# Antibody Fv design against a Rhizobium Rap1a immunity protein domain-containing protein

Target sequence: MCAGLLCLPGGPALSKEKKVEFTVGDMLDHADEPRWFSAIVGAGKGIEGANLVMEGTKRPTLYCPPRRLAVTGDQYVRILRGYVEKNPDLAKQEMGSYGWIMAEALADTFPCRD

Starting Fv, numbered sequentially along each chain: VH: QVQLQESGPGLVAPSQSLSITCTVSGFSLTEYDVNWVRQPPGKGLEWLGMIADLGRTAYNSALKSRLSISKDNSKSQVFLKMNSLHTDDTARYYCAREFFFTMDYWGQGTTVTVSS VL: DIVLTQSPASLSASVGETVTITCRASGNVKNFFAWYQQKQGKSPQLLVYYASNLADGVPSRFSGSGSGTQYSLKINSLQPDDFGSYYCQHSYKLTTFGGGTKLEIK

Modelled complex:
């Protein structure tokens, strides 16, 4: 009897889904803009800092860049973009995922030897 | 403790150039972006451009050919230059610190009058 | 360029009333949207960022809402101190302000 006469929108309303408003792909499409460039470079620099802490405390590092390599801002953008191009489902991830995706991108670009 | 203060020429003749200095304190220009905004008398806010923490700039597309934004991180100063002034450039000019794509701290602004 | 259409241009209301100011974007700005208050003779002050987050120190009677191309600022229980101008702003593609709303309190 519940189904017929006056079905409230309770069932569909209870399934309020979060939409992904801004994706990693959107961020990369805006990567030439100063604010988005700074965000991407900041992620790369933060991960580099964490990697150096691991190295300095003799713990396994996330990635193994060549000695004396200074990764530039444009290089961080290219590393992130290249990795997302190889893994296109990552472009659909919500914006906040760019940090862990950058970490994966750096590890992919600069793998550590066994 | 975050403060921004604009210093400009006050009165400028048409066709000349405008230079305004924003002096900041309580934060580092290597960590925060700075925006420039103007407000003509009795009118709304108009975004002029910005300089990011890493030094890249962007400008209002309508004004881009006349604007230049630069900074000196060590002096905690941001600079706005506008060429080929018109009387329509008469406004109060603000600098503002960026917070998550918005402007959380503003200077008091400096009035620039473009008149013969 | 994304254009913001803010309405109304002016609004008169009494203390204790609730008012809503709206802003329509010509393209989806994906919640990169803010509201500012400017009291006469003063610099603008941030009220709302990322469509619905209150800036520090802003009274809870202010609220922002919306998504996509439609955004609103609601002020519950107007106080005399709320007199002034209000501006919307997007920062999805660079930055643009709306035309402003002048709020006059009877």
């Amino acid at each position: 009897m519940c189904a017929g006469l006056l079905c409230l929108p309770g069932g569909p309303a209870l399934s309020k889904e979060k939409k992904v408003e801004f994706t990693v792909g959107d961020m990369l499409d805006h990567a030439d803009e100063p604010r988005w460039f700074s965000a991407i470079v900041g992620a790369g620099k933060g991960i580099e800092g964490a990697n150096l802490v691991m190295e300095g405390t003799k713990r396994p590092t996330l990635y193994c860049p060549p000695r004396r390599l200074a990764v530039t801002g444009d290089q961080y953008v290219r590393i992130l973009r290249g990795y997302v191009e190889k893994n296109p489902d990552l472009a659909k991830q919500e914006m906040g995922s760019y940090g862990w995706i950058m970490a994966e991108a750096l590890a992919d670009t600069f793998p550590c030897r066994d | 403790q975050v403060q921004l203060q604009e210093s400009g020429p006050g009165l400028v003749a048409p066709s000349q150039s405008l230079s305004i200095t924003c002096t900041v304190s309580g934060f580092s220009l290597t960590e925060y972006d700075v925006n420039w905004v103007r407000q003509p008398p009795g009118k709304g806010l108009e975004w002029l451009g910005m300089i990011a923490d890493l030094g890249r700039t962007a400008y209002n597309s309508a004004l881009k050919s006349r604007l230049s934004i630069s900074k000196d991180n060590s002096k905690s100063q941001v600079f706005l230059k506008m060429n080929s002034l018109h009387t329509d450039d008469t406004a109060r000019y603000y600098c503002a610190r960026e917070f998550f794509f918005t402007m959380d701290y503003w200077g008091q602004g400096t009035t620039v009058t473009v008149s013969s | 360029d994304i254009v913001l259409t803010q309405s109304p241009a002016s609004l008169s209301a009494s203390v204790g009333e609730t008012v809503t100011i709206t802003c329509r974007a010509s393209g989806n700005v994906k919640n990169f949207f803010a509201w500012y208050q400017q009291k006469q003779g003063k610099s603008p002050q941030l009220l709302v960022y990322y469509a619905s987050n209150l800036a520090d120190g802003v009274p809870s009677r202010f609220s922002g809402s919306g998504s996509g191309t439609q955004y609103s600022l609601k002020i519950n229980s107007l106080q005399p101190d709320d007199f002034g101008s209000y501006y919307c702003q997007h920062s999805y593609k660079l930055t643009t302000f709306g035309g402003g709303t002048k709020l006059e309190i009877k």

All structures and binding outcomes here are predicted by computation, not measured.

## Contacts with target Pro34 and Arg35

Step 1 is heavy Ala58→Val, at a CDR-H2 residue that rests against target Pro34. Predicted affinity falls sharply from the starting design. No reliable pose emerges, which suggests that a branched side chain is too bulky beside the proline ring.

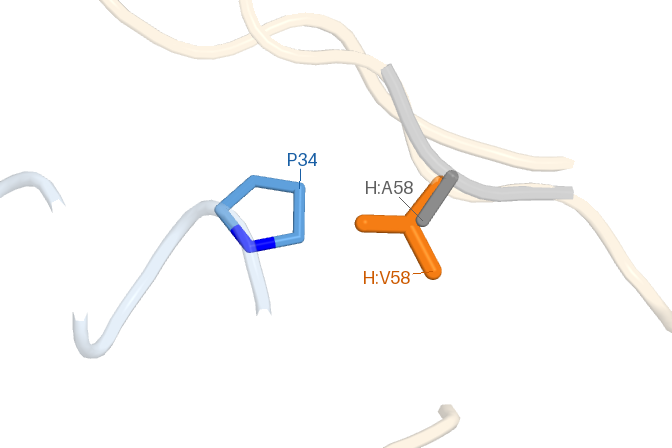
Heavy Ala58→Val beside target Pro34, overlaid on the earlier pose, with the old side chain gray, the new one orange and the target blue. Each close-up shows one of several predicted models, with close polar atoms joined by dashes; the discussion ignores those that don't recur across predictions.

Step 2, light Thr95→Asp, replaces a CDR-L3 residue hydrogen-bonded to target Arg35. The variant ranks far lower and cannot be docked with confidence. Aspartate looks like a natural partner for arginine, but heavy Glu98 already supplies a salt bridge, and a second carboxylate nearby may be costly to bury.

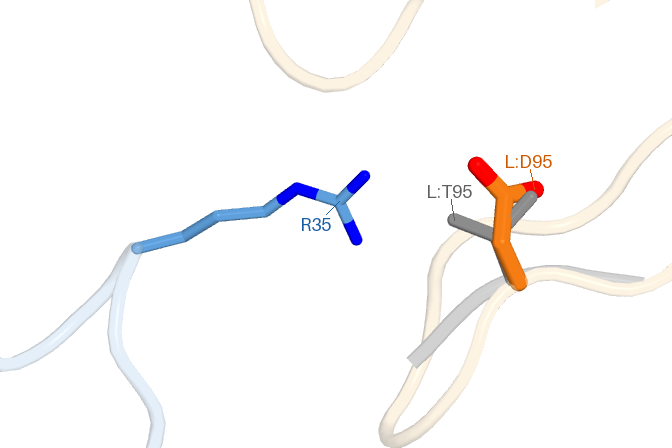
Light Thr95→Asp with target Arg35, overlaid on the earlier pose.

Step 3 makes light Leu94→Asn, where the leucine's backbone hydrogen-bonds to target Arg35. Predicted binding is weaker, and the pose is uncertain. Asparagine has the same backbone groups, so the leucine side chain may help hold the loop in position.

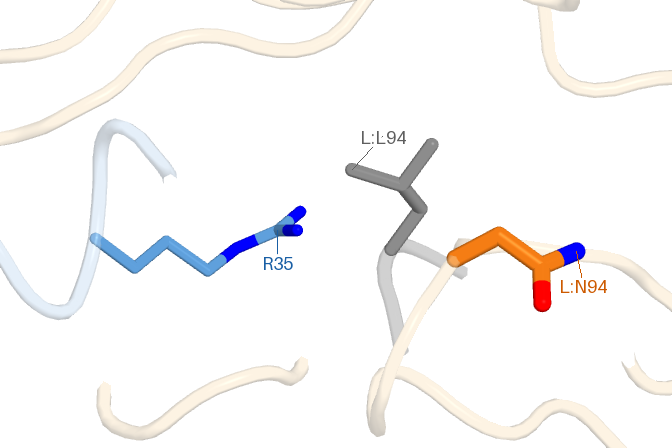
Light Leu94→Asn near target Arg35.

## The CDR1 loops and CDR-L3

Step 4 is light Phe32→Tyr, on a CDR-L1 ring lying against target Phe22, Trp36 and Met95. The modelled interface deteriorates badly, with no dependable pose. The added hydroxyl probably fits poorly among these nonpolar side chains.

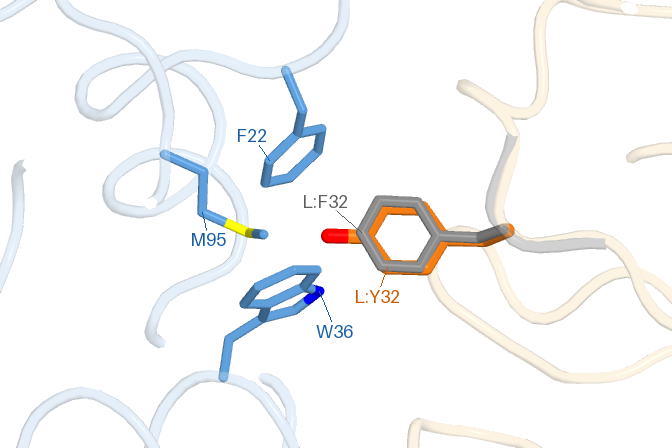
Light Phe32→Tyr with target Phe22, Trp36 and Met95, overlaid on the earlier pose.

Step 5, heavy Tyr32→Leu, changes a CDR-H1 residue with no consistent target contact. Predicted affinity rises, and this variant becomes the current lead. The leucine makes no steady contact either, but light Leu94 now leans on target Glu33. Any benefit seems indirect, perhaps through loop shape.

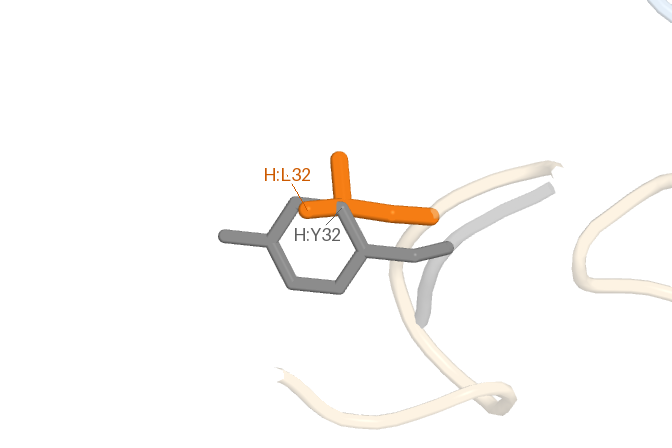
Heavy Tyr32→Leu, with no target residue close enough to draw.

Step 6 combines light Phe32→Gln/Tyr92→Phe/Leu94→Ile. Phe32 meets the nonpolar patch of step 4, Tyr92 contacts target Phe22 and His30, and Leu94 touches target Glu33 while its backbone bonds to Glu33 and Arg35. The combination ranks far below the current lead and yields no trustworthy pose. Losing the aromatic ring at light 32 is a plausible cause, though the three effects cannot be separated.

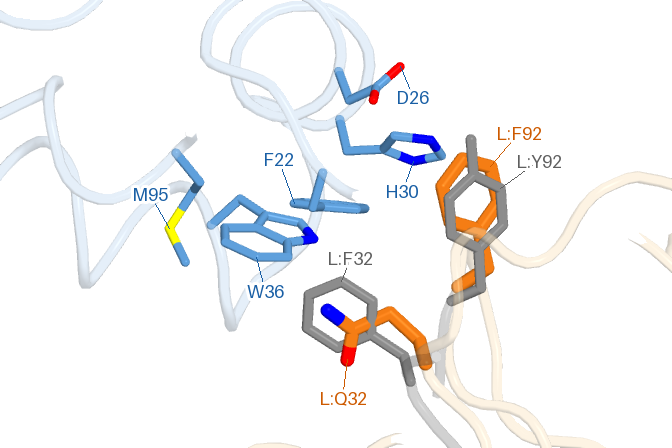
Light Phe32→Gln/Tyr92→Phe with target Phe22, Asp26, His30, Trp36 and Met95.

Step 7 is light Ser91→Leu, at a CDR-L3 serine that only grazes target Arg35. The mutation is predicted to diminish binding greatly, and the pose is unresolved. Leucine probably crowds the space around the arginine.

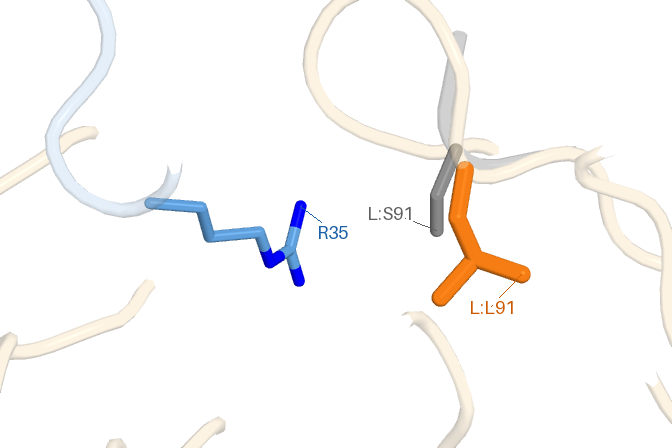
Light Ser91→Leu beside target Arg35, overlaid on the earlier pose.

## CDR-H2 against the target helix

Step 8, heavy Asp53→Leu, replaces a hydrogen-bond partner of target Ser38. Predicted affinity falls steeply, leaving no credible pose. A hydrocarbon side chain cannot pair with the serine hydroxyl, which likely contributes.

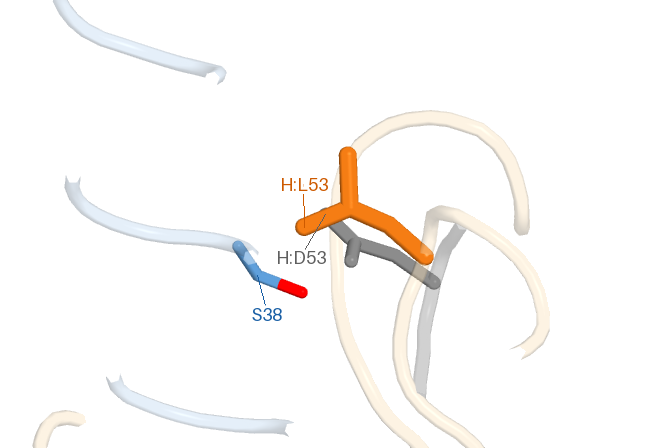
Heavy Asp53→Leu next to target Ser38.

Step 9 makes heavy Leu54→Asp, where leucine nestles against target Phe37, Ser38 and Val41. Predicted binding is much weaker, and the complex has no well-defined arrangement. This largely hydrophobic helix face presumably offers little to compensate for burying a charge.

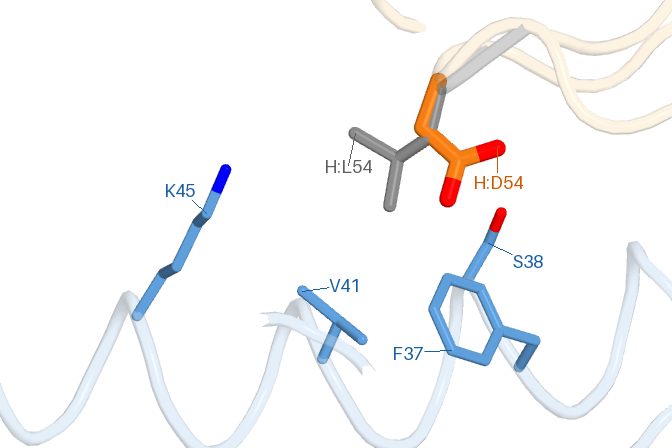
Heavy Leu54→Asp with target Phe37, Ser38, Val41 and Lys45, overlaid on the earlier pose.

## Around target Arg35 and Phe22

Step 10 is heavy Asn35→Ser, at a CDR-H1 residue hydrogen-bonded to target Arg35. The modelled interface improves, and the mutation joins heavy Leu32 in the current lead. Serine only brushes the arginine, and heavy Glu98 loses its packing there but keeps its salt bridge. Lost contacts do not explain a gain, though the smaller residue may give the arginine more room.

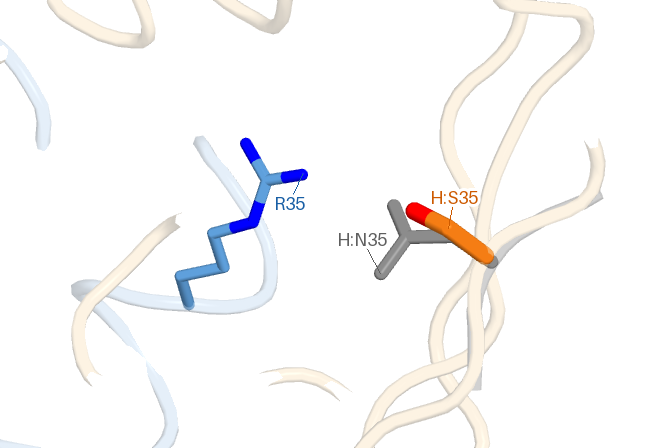
Heavy Asn35→Ser beside target Arg35.

Step 11 brings together light Lys30→Gly/Phe32→Tyr/Tyr92→Phe. Lys30 lies against target Glu21 and Phe22 and forms a salt bridge with Asp26, while the two rings flank target Phe22. The variant ranks far lower. Gly30 loses the salt bridge and Tyr32 loses target Met95. Phe92 adds contacts with target Trp36 and Met95, and its backbone bond moves from His30 to Trp36. Elsewhere, heavy Arg56 bonds to the backbone of target Asp32, and light Lys93 meets target His30. These gains apparently cannot offset the losses. Tyr32 was already harmful alone, so the salt bridge's share is unknown.

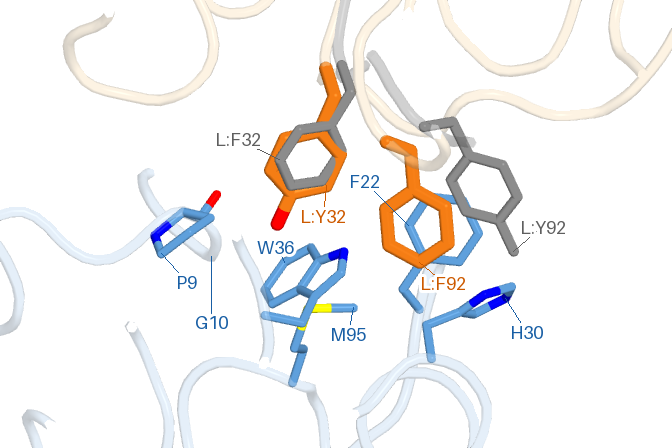
Light Phe32→Tyr/Tyr92→Phe near target Phe22, His30, Trp36 and Met95, with the old binder overlaid on the new pose.

## The rim of the interface

Step 12 is heavy Thr57→Ser/light Asn31→Leu/light Ser91→Gly. The old residues lightly touch target Pro34, Glu21 and Arg35, respectively. Predicted affinity falls. Leu31 now sits more firmly against Glu21, while the other two contacts stay marginal. Glycine may loosen CDR-L3, but the contacts identify no culprit.

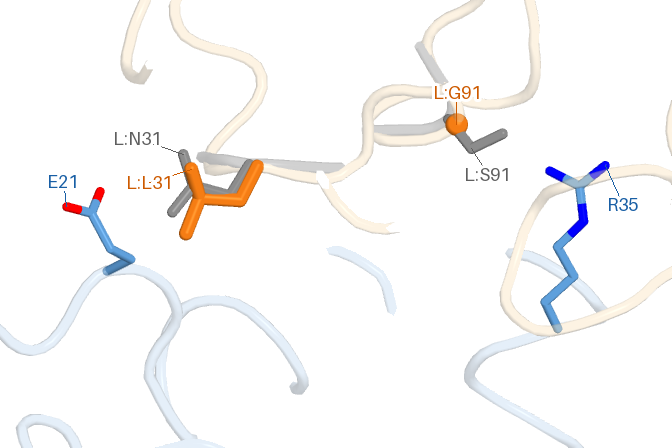
Light Asn31→Leu/Ser91→Gly with target Glu21 and Arg35.

Step 13 makes heavy Asp33→Ser/heavy Phe100→Glu/light Ser52→Arg. Asp33 skims target Arg35, Phe100 skims target Met95, and Ser52 in CDR-L2 has no regular contact. Together they are predicted to boost binding, and all three enter the current lead. None of the new residues steadily touches the target, so the gain has no direct explanation and cannot be assigned to one mutation.

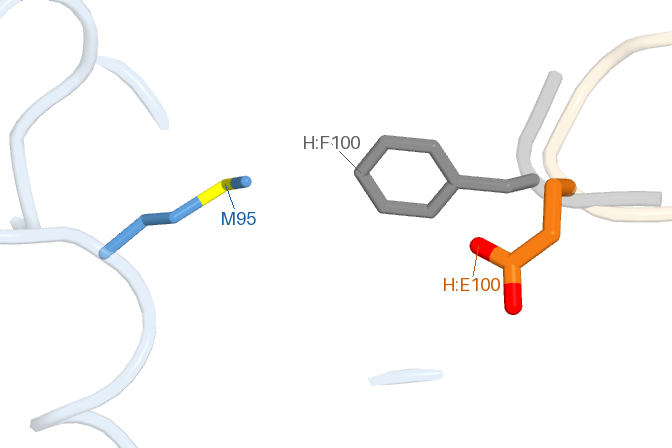
Heavy Phe100→Glu near target Met95.

## CDR-H2, CDR-H3 and CDR-L1

Step 14, heavy Asp53→Val, again replaces the residue bonded to target Ser38. Predicted binding is weaker. Valine scarcely reaches the serine, and light Leu94 loses its packing against target Glu33, although light Tyr92 gains a hydrogen bond to target His30. As with leucine, the missing polar partner for Ser38 is a likely cause.

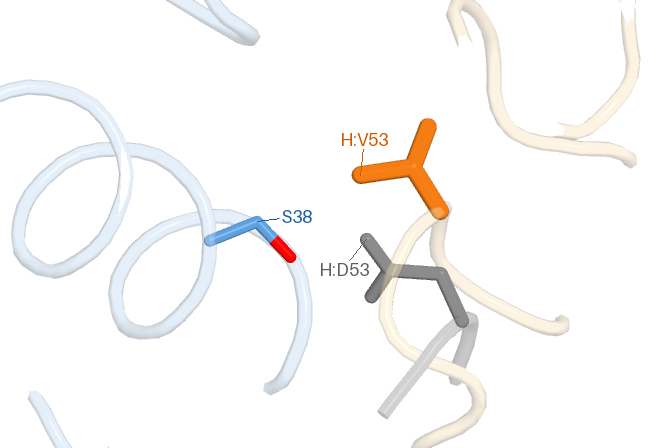
Heavy Asp53→Val next to target Ser38.

Step 15 combines heavy Thr57→Leu/heavy Phe101→Glu/light Asn31→His. Phe101 in CDR-H3 presses against target Arg35 and Trp36, while Thr57 and Asn31 graze target Pro34 and Glu21. The modelled interface deteriorates severely, with no convincing pose. Trading a well-packed ring for a charge is the likeliest cause, but no variant isolates it.

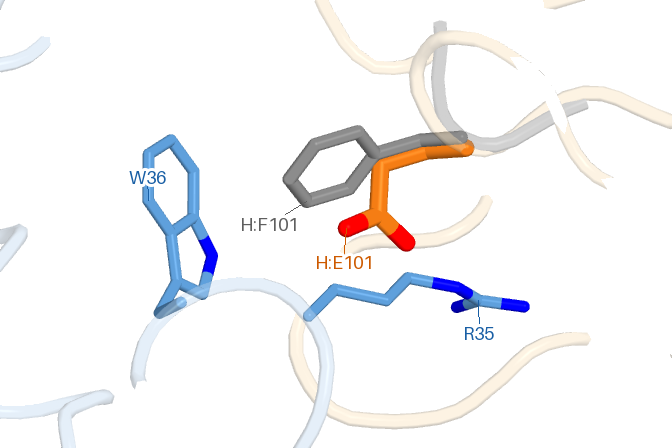
Heavy Phe101→Glu with target Arg35 and Trp36, overlaid on the earlier pose.

Step 16 is heavy Leu54→His, at the contact with target Phe37, Ser38 and Val41. The variant ranks far lower. Histidine still touches Phe37 and Ser38 and hydrogen-bonds to Ser38 and the Pro34 backbone, but it loses Val41. Heavy Ala52 also loses target Pro34, and light Leu94 its packing against target Glu33. Taken with the aspartate result, this suggests that nonpolar fit matters more here than added hydrogen bonds.

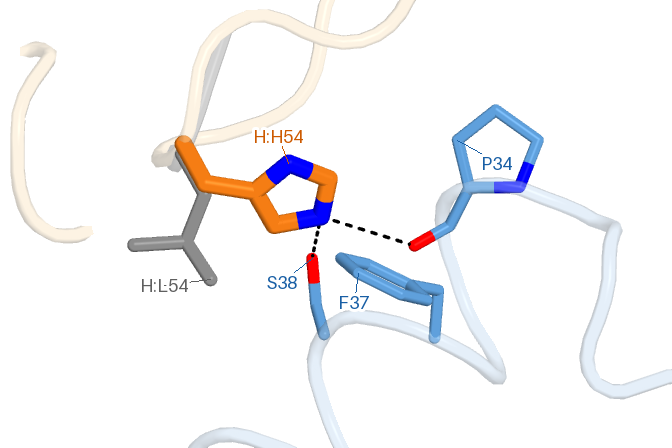
Heavy Leu54→His with target Pro34, Phe37 and Ser38, with the old binder overlaid on the new pose.

## The complex and what the target favors

The best design comes from step 13 and carries heavy Tyr32→Leu/Asp33→Ser/Asn35→Ser/Phe100→Glu plus light Ser52→Arg. It ranks far higher than the start, with a confidently predicted interface.

Final Fv: VH: QVQLQESGPGLVAPSQSLSITCTVSGFSLTELSVSWVRQPPGKGLEWLGMIADLGRTAYNSALKSRLSISKDNSKSQVFLKMNSLHTDDTARYYCAREFEFTMDYWGQGTTVTVSS VL: DIVLTQSPASLSASVGETVTITCRASGNVKNFFAWYQQKQGKSPQLLVYYARNLADGVPSRFSGSGSGTQYSLKINSLQPDDFGSYYCQHSYKLTTFGGGTKLEIK

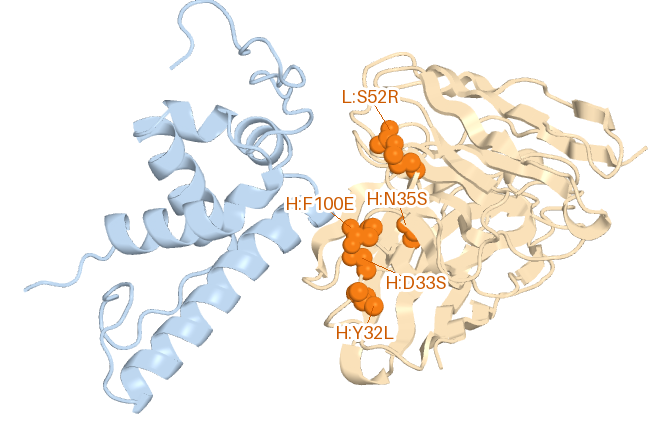
The final complex, with the target pale blue, the binder pale orange and side chains that differ from the start as orange spheres.

The predictions favor a binder built around target Pro34 and Arg35. Heavy Met50, Ala52, Arg56 and Ala58 enclose the proline, with a small residue preferred at 58, and Arg56 also pairs with target Asp74. The arginine takes a salt bridge from heavy Glu98, hydrogen bonds from light Thr95 and the light Leu94 backbone, and aromatic cover from heavy Phe101. Serine suits both heavy 35 and light 91 beside it.

Along the helix, the models prefer a hydrogen-bonding aspartate at heavy 53 for target Ser38, and a nonpolar leucine at heavy 54 for target Phe37 and Val41. Light Phe32 covers target Phe22 and Trp36, light Tyr92 meets Phe22 and His30, and light Lys30 pairs with Asp26, though the last two are never changed alone.

The predictions argue against extra bulk at heavy 58 or light 91, an acid at light 95, nonpolar residues at heavy 53, and polar groups at heavy 54 or light 32 and 94. Every retained mutation ends up with little or no target contact, so they favor preserving the core and varying its surroundings.